# Editing an antibody against ribosome-binding factor A

The starting design is an antibody Fv, made of VH and VL domains, set against ribosome-binding factor A from an unclassified Marinomonas. All structures and binding effects here are computed predictions rather than lab measurements.

Target: MKHSKVTQKLNQKVIAAVDAVEAQLFTAVGADSIEDKKKGFLGIVYDVNFSNFPASLDVRCYFEDDTALASMKEQESLFQKKLHQQLFKRAIILKDARNNLHFYVQEPDAMHDLEGQ

Starting design: VH: DVQLQESGPSLVKPSQTLSLTCSVTGDSITSGQWSWIRKFPGNRLEYMGYVNFIGSTYYNPSLKSRISITRDTSKNQYYLDLNSVTTEDTATYYCANKIPEYWGQGTLVTVSA VL: DIVLTQSPATLSVTPGNSVSLSCRASQSIDDNLHWYQQKSHESPRLLIKFATTLDSGIPSRFSGSGSGTDFTLSINSVETEDFGMYFCQQLDNSPWTFGGGTKLEIK

Here is the predicted structure of the unmutated complex.
Amino acid sequence: MKHSKVTQKLNQKVIAAVDAVEAQLFTAVGADSIEDKKKGFLGIVYDVNFSNFPASLDVRCYFEDDTALASMKEQESLFQKKLHQQLFKRAIILKDARNNLHFYVQEPDAMHDLEGQ
Amino acid sequence: DVQLQESGPSLVKPSQTLSLTCSVTGDSITSGQWSWIRKFPGNRLEYMGYVNFIGSTYYNPSLKSRISITRDTSKNQYYLDLNSVTTEDTATYYCANKIPEYWGQGTLVTVSA
Amino acid sequence: DIVLTQSPATLSVTPGNSVSLSCRASQSIDDNLHWYQQKSHESPRLLIKFATTLDSGIPSRFSGSGSGTDFTLSINSVETEDFGMYFCQQLDNSPWTFGGGTKLEIK
């Protein structure tokens, strides 16, 4: 059940970890740009089922298009490691972060559906 | 050249709802995170919360139940509602992106009878 | 909540001299710290990301160092436009908190 006080506190730790990784990713995209803008990276969405935690944690990093994703694809493993580190400092241990964080391209119709959440 | 501009009333009475608008130009609020931050007299800054690219929100626990951040993607605007204000909510309110690179100019909101 | 303690509260300096501003976190925040400048009647301006990364367009006389709990913003050869408030912010744990600020003023 997602509404227990214990589950709420775990979710806040997940939020903090995901927010830290997201900020690092925004900085990495900006650092590779000639302009001082965050190009191509849109943000992170996560899902989790606390009855299968932390294995069920699904952290999805969305990029604007295939070009943006391709420019960052080689860093996917780095950000999987960053997620592991951020969760570890909060006493949440992933068995294999490669199962928990992936880079995706946002599709126009899919983004509209996500906004309705 | 992202720009953010706050608008709304400068005076609010205690127990009322403080409502502000942030107008964003040069970027779409369907990318990244869009936040509200306030600066109290005496230079104390408080991160209030954000709304992200899919419309999900985060709120500072100190403000939960009282704060609401919403958006209108067709207007490229997002909003702050802070309920049941007291004189302790008197502050300069800034809109900004989540890891504030770009800040609005700020708007002073005074809460007094 | 993570408390950030900035020191000194006020720092008086003659232009041309170099200064260092301190930010200390109540627990380790790794490199998850930003530095901001706020001049009178202006909004805050991001200077340093993640303790050491200079934001685009910021003069190279600004630099950041530190990790864990002790962080430093350094300004080599302070210029007259550098006077104002400086804030640190941690992004390691929600809520993201700010330091109380250091006022840099002309000596």

Residues are numbered sequentially along each chain, not by an antibody scheme.

The Fv straddles a target helix and a neighbouring strand. On the helix, VH Lys98 forms salt bridges with target Asp19 and Glu22, while VL Phe50 lies over target Ala23, Gln24 and Thr27. VH Phe53 and Ile54, in CDR-H2, meet the strand around target Val45. VL Asp30 and Asp92 pair with a basic patch formed by target Lys89 and Arg90.

Each design is built on the running best and compared with it, beginning with this one.

## 1. VH Phe53Tyr + VL Ser94Phe

VH Phe53 rests on target Leu42, Gly43, Ile44, Val45 and Tyr62. VL Ser94 grazes target Ala16 and Asp19. Could this pair give the binder a tighter hold?

No, the predicted hold is far looser, and the model cannot place the binder reliably. Both edits add bulk, so crowding is plausible, but either could be responsible.

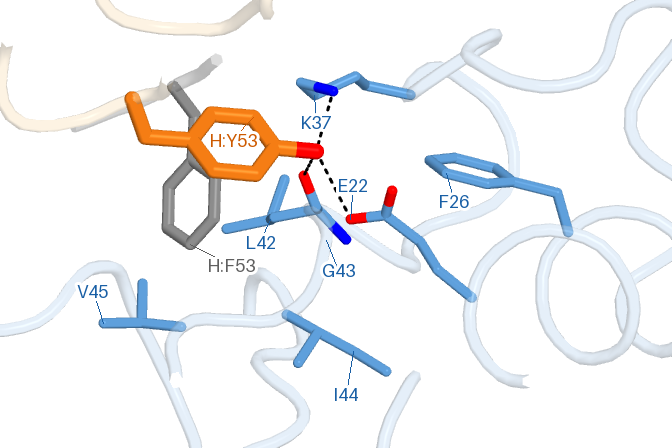
VH Phe53Tyr near target Leu42 to Val45, with the old side chain gray, the new one orange and target residues blue. The close-ups each come from a single predicted structure, whose polar contacts are dashed; the text follows the consensus of the predictions, so the two can differ.

## 2. VL Ser94Asp

This time the CDR-L3 serine beside target Ala16 and Asp19 changes alone. Which way does Ser94Asp shift affinity?

Predicted affinity drops steeply, with no dependable pose. Both replacements tried here are larger than serine, so space may be short. Aspartate could also repel target Asp19.

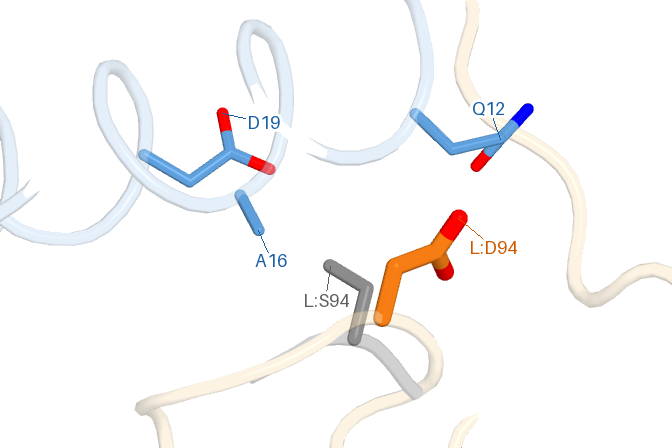
VL Ser94Asp with target Gln12, Ala16 and Asp19.

## 3. VH Ser31Glu + VH Phe53Trp + VH Tyr102Leu + VL Ile29Thr

VH Phe53 sits on the strand, and VH Ser31 brushes target Phe41 and Leu42. VL Ile29 just reaches target Lys89, while VH Tyr102 has no lasting contact. Do these edits compromise binding?

Yes, predicted binding suffers badly, and the binder's placement becomes uncertain. Tryptophan may be too large for the strand site, though four simultaneous edits leave the cause open.

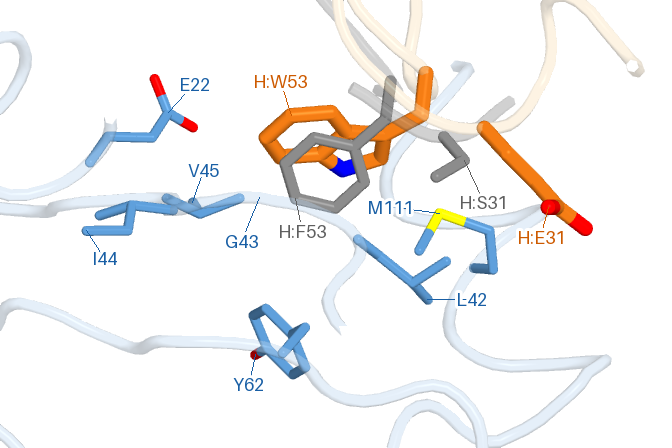
VH Phe53Trp and Ser31Glu, overlaid on the earlier pose, with target Glu22, Leu42 to Val45 and Tyr62.

## 4. VH Ile54Thr + VH Lys98His

VH Ile54 nestles against target Val45, Met111 and Leu114. VH Lys98 pairs with target Asp19 and Glu22. Could these edits tighten the hold?

No, the modelled hold is much weaker, and no convincing complex emerges. Histidine is shorter than lysine and mostly neutral, so it probably cannot serve both acids. The threonine may contribute too.

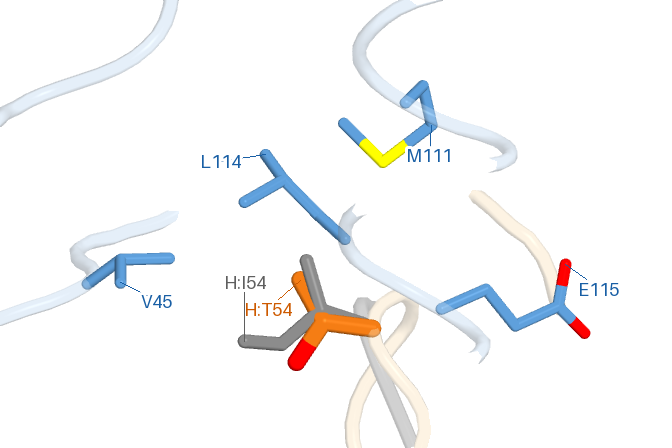
VH Ile54Thr, overlaid on the earlier pose, with target Val45, Met111, Leu114 and Glu115.

## 5. VH Gly26Ser + VH Thr30Val + VH Tyr102Asn + VL Ser56Asp

VH Gly26 and Thr30 lightly touch target Lys37 and Leu42, respectively. VH Tyr102 and VL Ser56 make no consistent contact. In which direction does affinity move?

It is predicted to fall sharply, and the binder finds no reliable position. Such faint contacts don't explain the loss. A change in loop shape is one possibility.

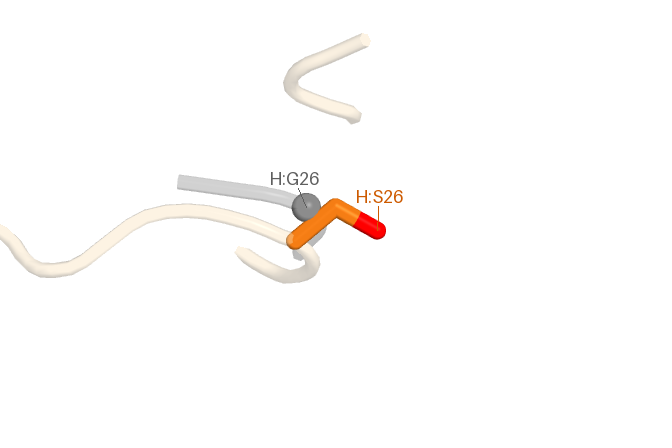
VH Gly26Ser, overlaid on the earlier pose, with no target residue near enough to draw.

## 6. VH Thr30Pro + VH Tyr50Phe + VH Phe53Leu + VH Tyr102Gly

VH Thr30 skims target Leu42, Tyr50 hydrogen-bonds to target Asp19, and Phe53 covers the strand. VH Tyr102 has no stable partner. Is binding compromised by this set?

Yes, severely, according to the prediction, which offers no trustworthy pose. Proline restricts a backbone and glycine loosens one, so the loops may be disturbed, but no single edit can be blamed.

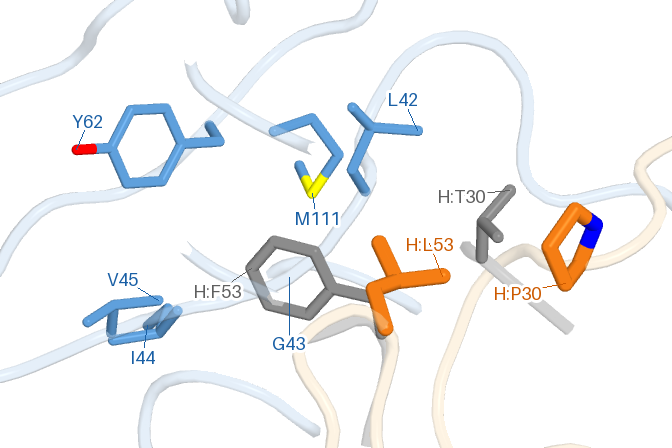
VH Phe53Leu and Thr30Pro, overlaid on the earlier pose, with target Leu42 to Val45, Tyr62 and Met111.

## 7. VL Phe50Trp

VL Phe50, in CDR-L2, lies against target Ala23, Gln24 and Thr27. Could Phe50Trp give a firmer grip?

No, the computed grip is far looser, with the pose left in doubt. The phenyl ring probably fits this helix face closely, leaving little room for tryptophan's double ring.

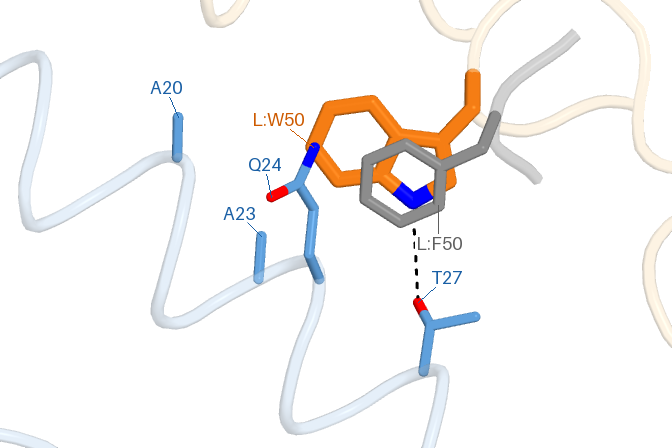
VL Phe50Trp with target Ala20, Ala23, Gln24 and Thr27.

## 8. VH Ile54Leu

VH Ile54 touches target Val45, Met111 and Leu114. Where does Ile54Leu send affinity?

Far downward in the prediction, and the complex no longer takes a clear shape. Leucine matches isoleucine in size and greasiness but branches farther from the backbone, which may put bulk where it cannot fit.

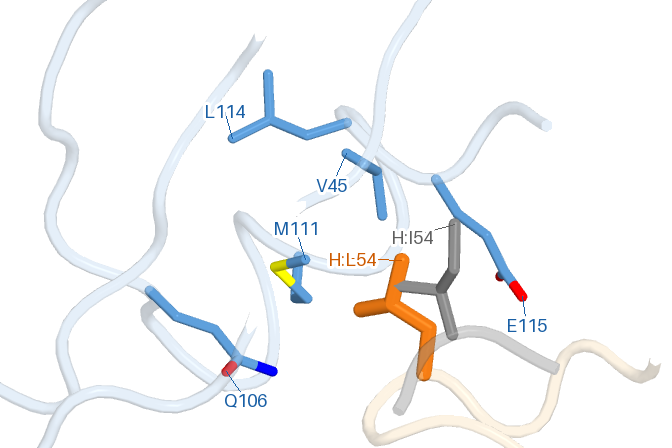
VH Ile54Leu with target Val45, Met111 and Leu114.

## 9. VH Phe53Leu

VH Phe53 spans target Leu42 to Val45 and Tyr62. Does Phe53Leu, on its own, compromise binding?

It doesn't. Predicted binding strengthens, and this becomes the running best. Leu53 gives up target Ile44, keeps the other contacts and adds target Met111. Elsewhere, VH Thr30 gains a backbone hydrogen bond to target Gln106, and VH Lys98 settles against target Glu22.

A smaller hydrophobic side chain seems to let the binder seat better. Design 6 contained the same edit, so its loss probably came from the other edits or their combination.

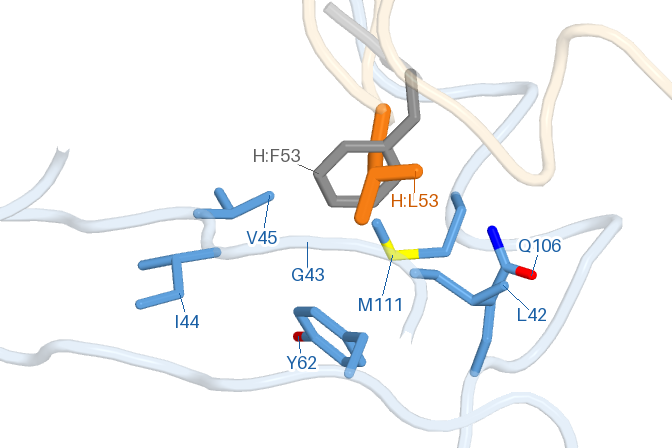
VH Phe53Leu with target Leu42 to Val45, Tyr62, Gln106 and Met111.

## 10. VH Ile54Ala + VH Ile99Gln + VL Ser56Arg + VL Asn93Trp

In the running best, VH Ile54 meets target Val45, Met111 and Leu114, and VH Ile99 leans on target Phe26. VL Ser56 has no regular partner, and VL Asn93 grazes target Ala16 and Arg90. Could these four edits tighten the hold?

Yes, the predicted hold is tighter, and all four carry forward. VH Ala54 retains only target Val45, while VH Gln99 stays on target Phe26. VL Arg56 rests against target Ser33 and hydrogen-bonds to its backbone. VL Trp93 spreads over target Lys13, Ala16 and Arg90.

Tryptophan's broad face suits the long hydrocarbon stems of lysine and arginine, and alanine may relieve a cramped spot. The credit, however, belongs to the group.

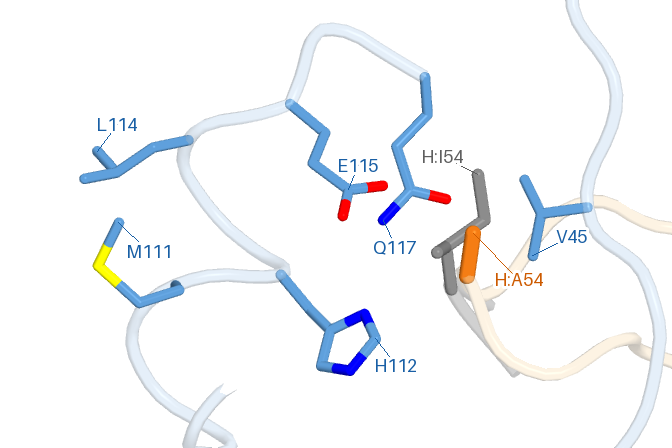
VH Ile54Ala with target Val45, Met111 and Leu114.

## 11. VH Glu101Gln

VH Glu101, in CDR-H3, forms a salt bridge with target Lys37 in the running best. Which way does Glu101Gln move affinity?

Downward, the model predicts. Gln101 keeps no steady contact with the target. Because glutamine has nearly the same shape as glutamate, the lost charge is the likely cause.

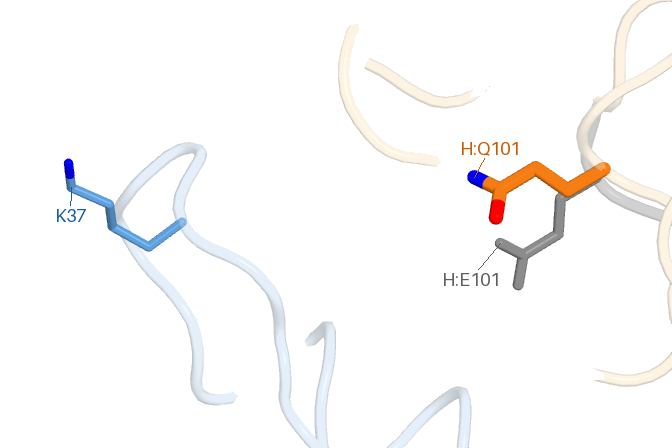
VH Glu101Gln with target Lys37.

## 12. VH Tyr58Ile

VH Tyr58, in CDR-H2, sits against target Ile15. Does Tyr58Ile compromise binding?

Yes, predicted binding weakens. Ile58 still touches target Ile15, while VL Arg56 loses its packing against target Ser33. A flat ring may cover the target's isoleucine better, though the contacts alone don't settle it.

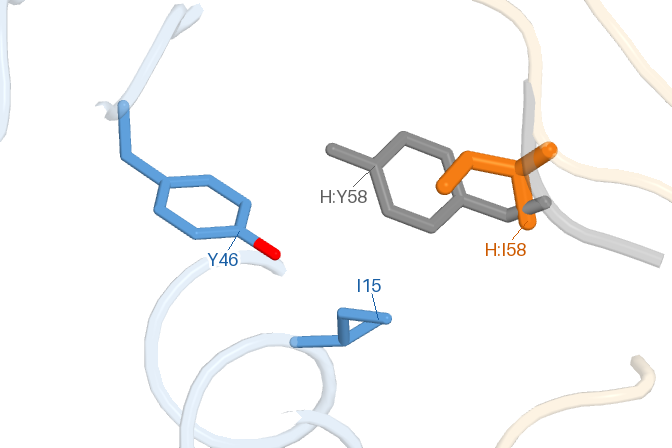
VH Tyr58Ile with target Ile15 and Tyr46.

## 13. VH Ala54Thr + VH Gln99Val

VH Ala54 contacts target Val45, and VH Gln99 contacts target Phe26. Could this pair secure a tighter hold?

No, the hold is expected to loosen. Thr54 adds target Leu114, but Val99 loses steady contact, and VL Arg56 again slips off target Ser33. Valine may be too short to reach the helix as isoleucine and glutamine do, although the two edits cannot be separated.

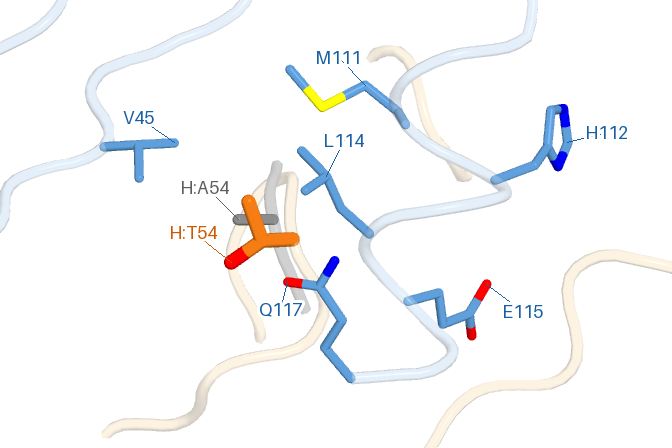
VH Ala54Thr with target Val45, Met111 and Leu114.

## 14. VH Tyr50Asp

VH Tyr50 hydrogen-bonds to target Asp19. How does Tyr50Asp shift affinity?

In neither direction. Predicted affinity is about the same, and the running best keeps its tyrosine. Asp50 has no lasting target contact. VH Gln33 trades its hydrogen bond with target Glu22 for one to the backbone of target Leu42, while VH Lys98 and VL Arg56 lose some packing.

The tyrosine's bond appears dispensable here, and the short aspartate may stay far enough from target Asp19 to limit repulsion.

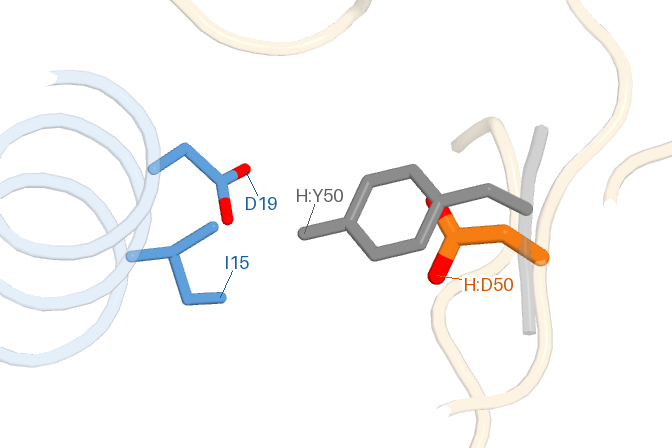
VH Tyr50Asp with target Ile15 and Asp19.

## 15. VH Ser56Leu + VH Pro100Leu

Neither VH Ser56, in CDR-H2, nor VH Pro100, in CDR-H3, touches the target consistently. Do two leucines compromise binding?

They don't. Modelled binding is stronger, giving a new running best. Leu56 only brushes target Leu114, and Leu100 has no steady partner. However, VH Gln99 now hydrogen-bonds to target Glu22 and touches target Ala23, and VH Tyr50 presses against target Asp19. VL Arg56 and Trp96 lose their packing on target Ser33 and Asp19, respectively.

The benefit looks indirect. Removing proline may let CDR-H3 reposition Gln99, but neither edit is tested alone.

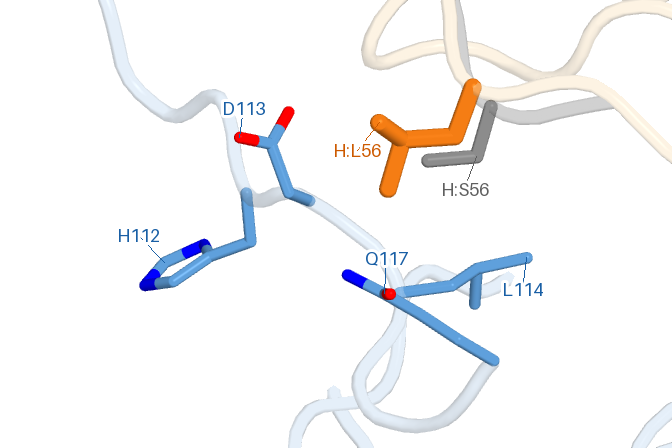
VH Ser56Leu with target His112, Asp113, Leu114 and Gln117.

## 16. VH Gly55Pro + VH Tyr58Gly + VH Lys98Ser + VH Tyr102Arg

VH Tyr58 covers target Ile15, and VH Lys98 bridges target Asp19 and Glu22. VH Gly55 and Tyr102 lack regular contacts. Could these edits improve the hold?

No, the predicted hold is far weaker, with no credible pose. Serine cannot form the salt bridges, glycine removes the ring, and proline may distort CDR-H2. Any of these could contribute.

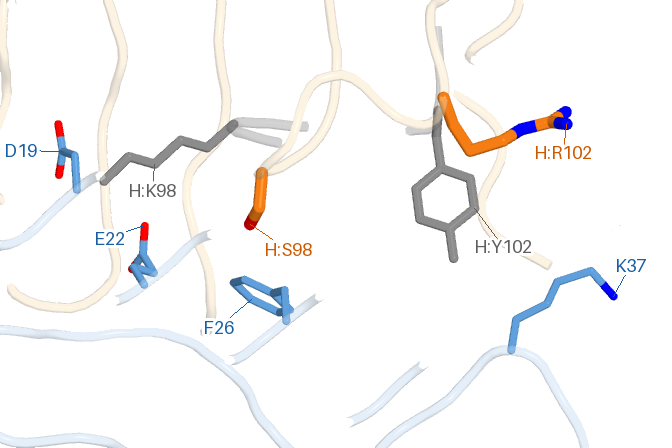
VH Lys98Ser and Tyr102Arg, overlaid on the earlier pose, with target Asp19, Glu22, Phe26 and Lys37.

## 17. VH Ser31Thr + VH Tyr102Trp

VH Ser31 lightly touches target Leu42 and Gln106, while VH Tyr102 has no stable contact. Which way does this pair push affinity?

Neither way to any clear extent in the prediction, so the running best stands. Thr31 hydrogen-bonds to target Lys38 and rests on target Leu42, and Trp102 lies against target Lys37 and Lys38. These added contacts may repay only the cost of pinning down flexible lysines.

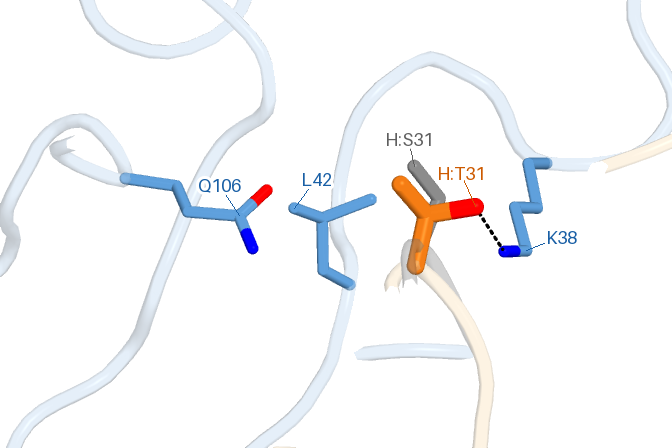
VH Ser31Thr with target Lys38, Leu42 and Gln106.

## What this target wants

The overall best is design 15, with a confidently modelled interface and far better predicted binding than the start. It carries VH Phe53Leu + Ile54Ala + Ser56Leu + Ile99Gln + Pro100Leu and VL Ser56Arg + Asn93Trp.

Final design: VH: DVQLQESGPSLVKPSQTLSLTCSVTGDSITSGQWSWIRKFPGNRLEYMGYVNLAGLTYYNPSLKSRISITRDTSKNQYYLDLNSVTTEDTATYYCANKQLEYWGQGTLVTVSA VL: DIVLTQSPATLSVTPGNSVSLSCRASQSIDDNLHWYQQKSHESPRLLIKFATTLDRGIPSRFSGSGSGTDFTLSINSVETEDFGMYFCQQLDWSPWTFGGGTKLEIK

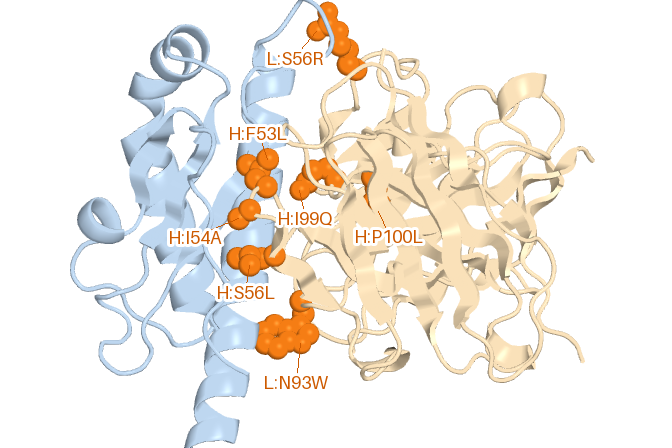
The final complex, with the target pale blue, the binder pale orange and side chains that differ from the start as orange spheres.

On the strand, the predictions favor modest hydrophobic side chains: leucine at VH 53 against target Leu42, Gly43 and Tyr62, and alanine at VH 54 against target Val45. Only the leucine's benefit is shown in isolation.

Along the helix, they favor a positive VH Lys98 for target Asp19 and Glu22, with a long, polar VH Gln99 beside it. Aromatic rings cover the surrounding surface: VH Tyr58 on target Ile15, VL Phe50 on target Ala23, Gln24 and Thr27, and VL Trp93 on target Gln12, Lys13 and Ala16.

At the edges, acids suit the target's basic residues. VL Asp30 and Asp92, never edited, keep their salt bridges to the patch at target Lys89 and Arg90. The predictions also prefer a charged VH Glu101, although its bridge to target Lys37 is not among the final design's main contacts.

They argue against tryptophan at VL 50, aspartate at VL 94, leucine at VH 54 and isoleucine at VH 58, each unfavorable alone. Larger rings at VH 53 and replacements for VH Lys98 also look risky, though those appear only alongside other edits.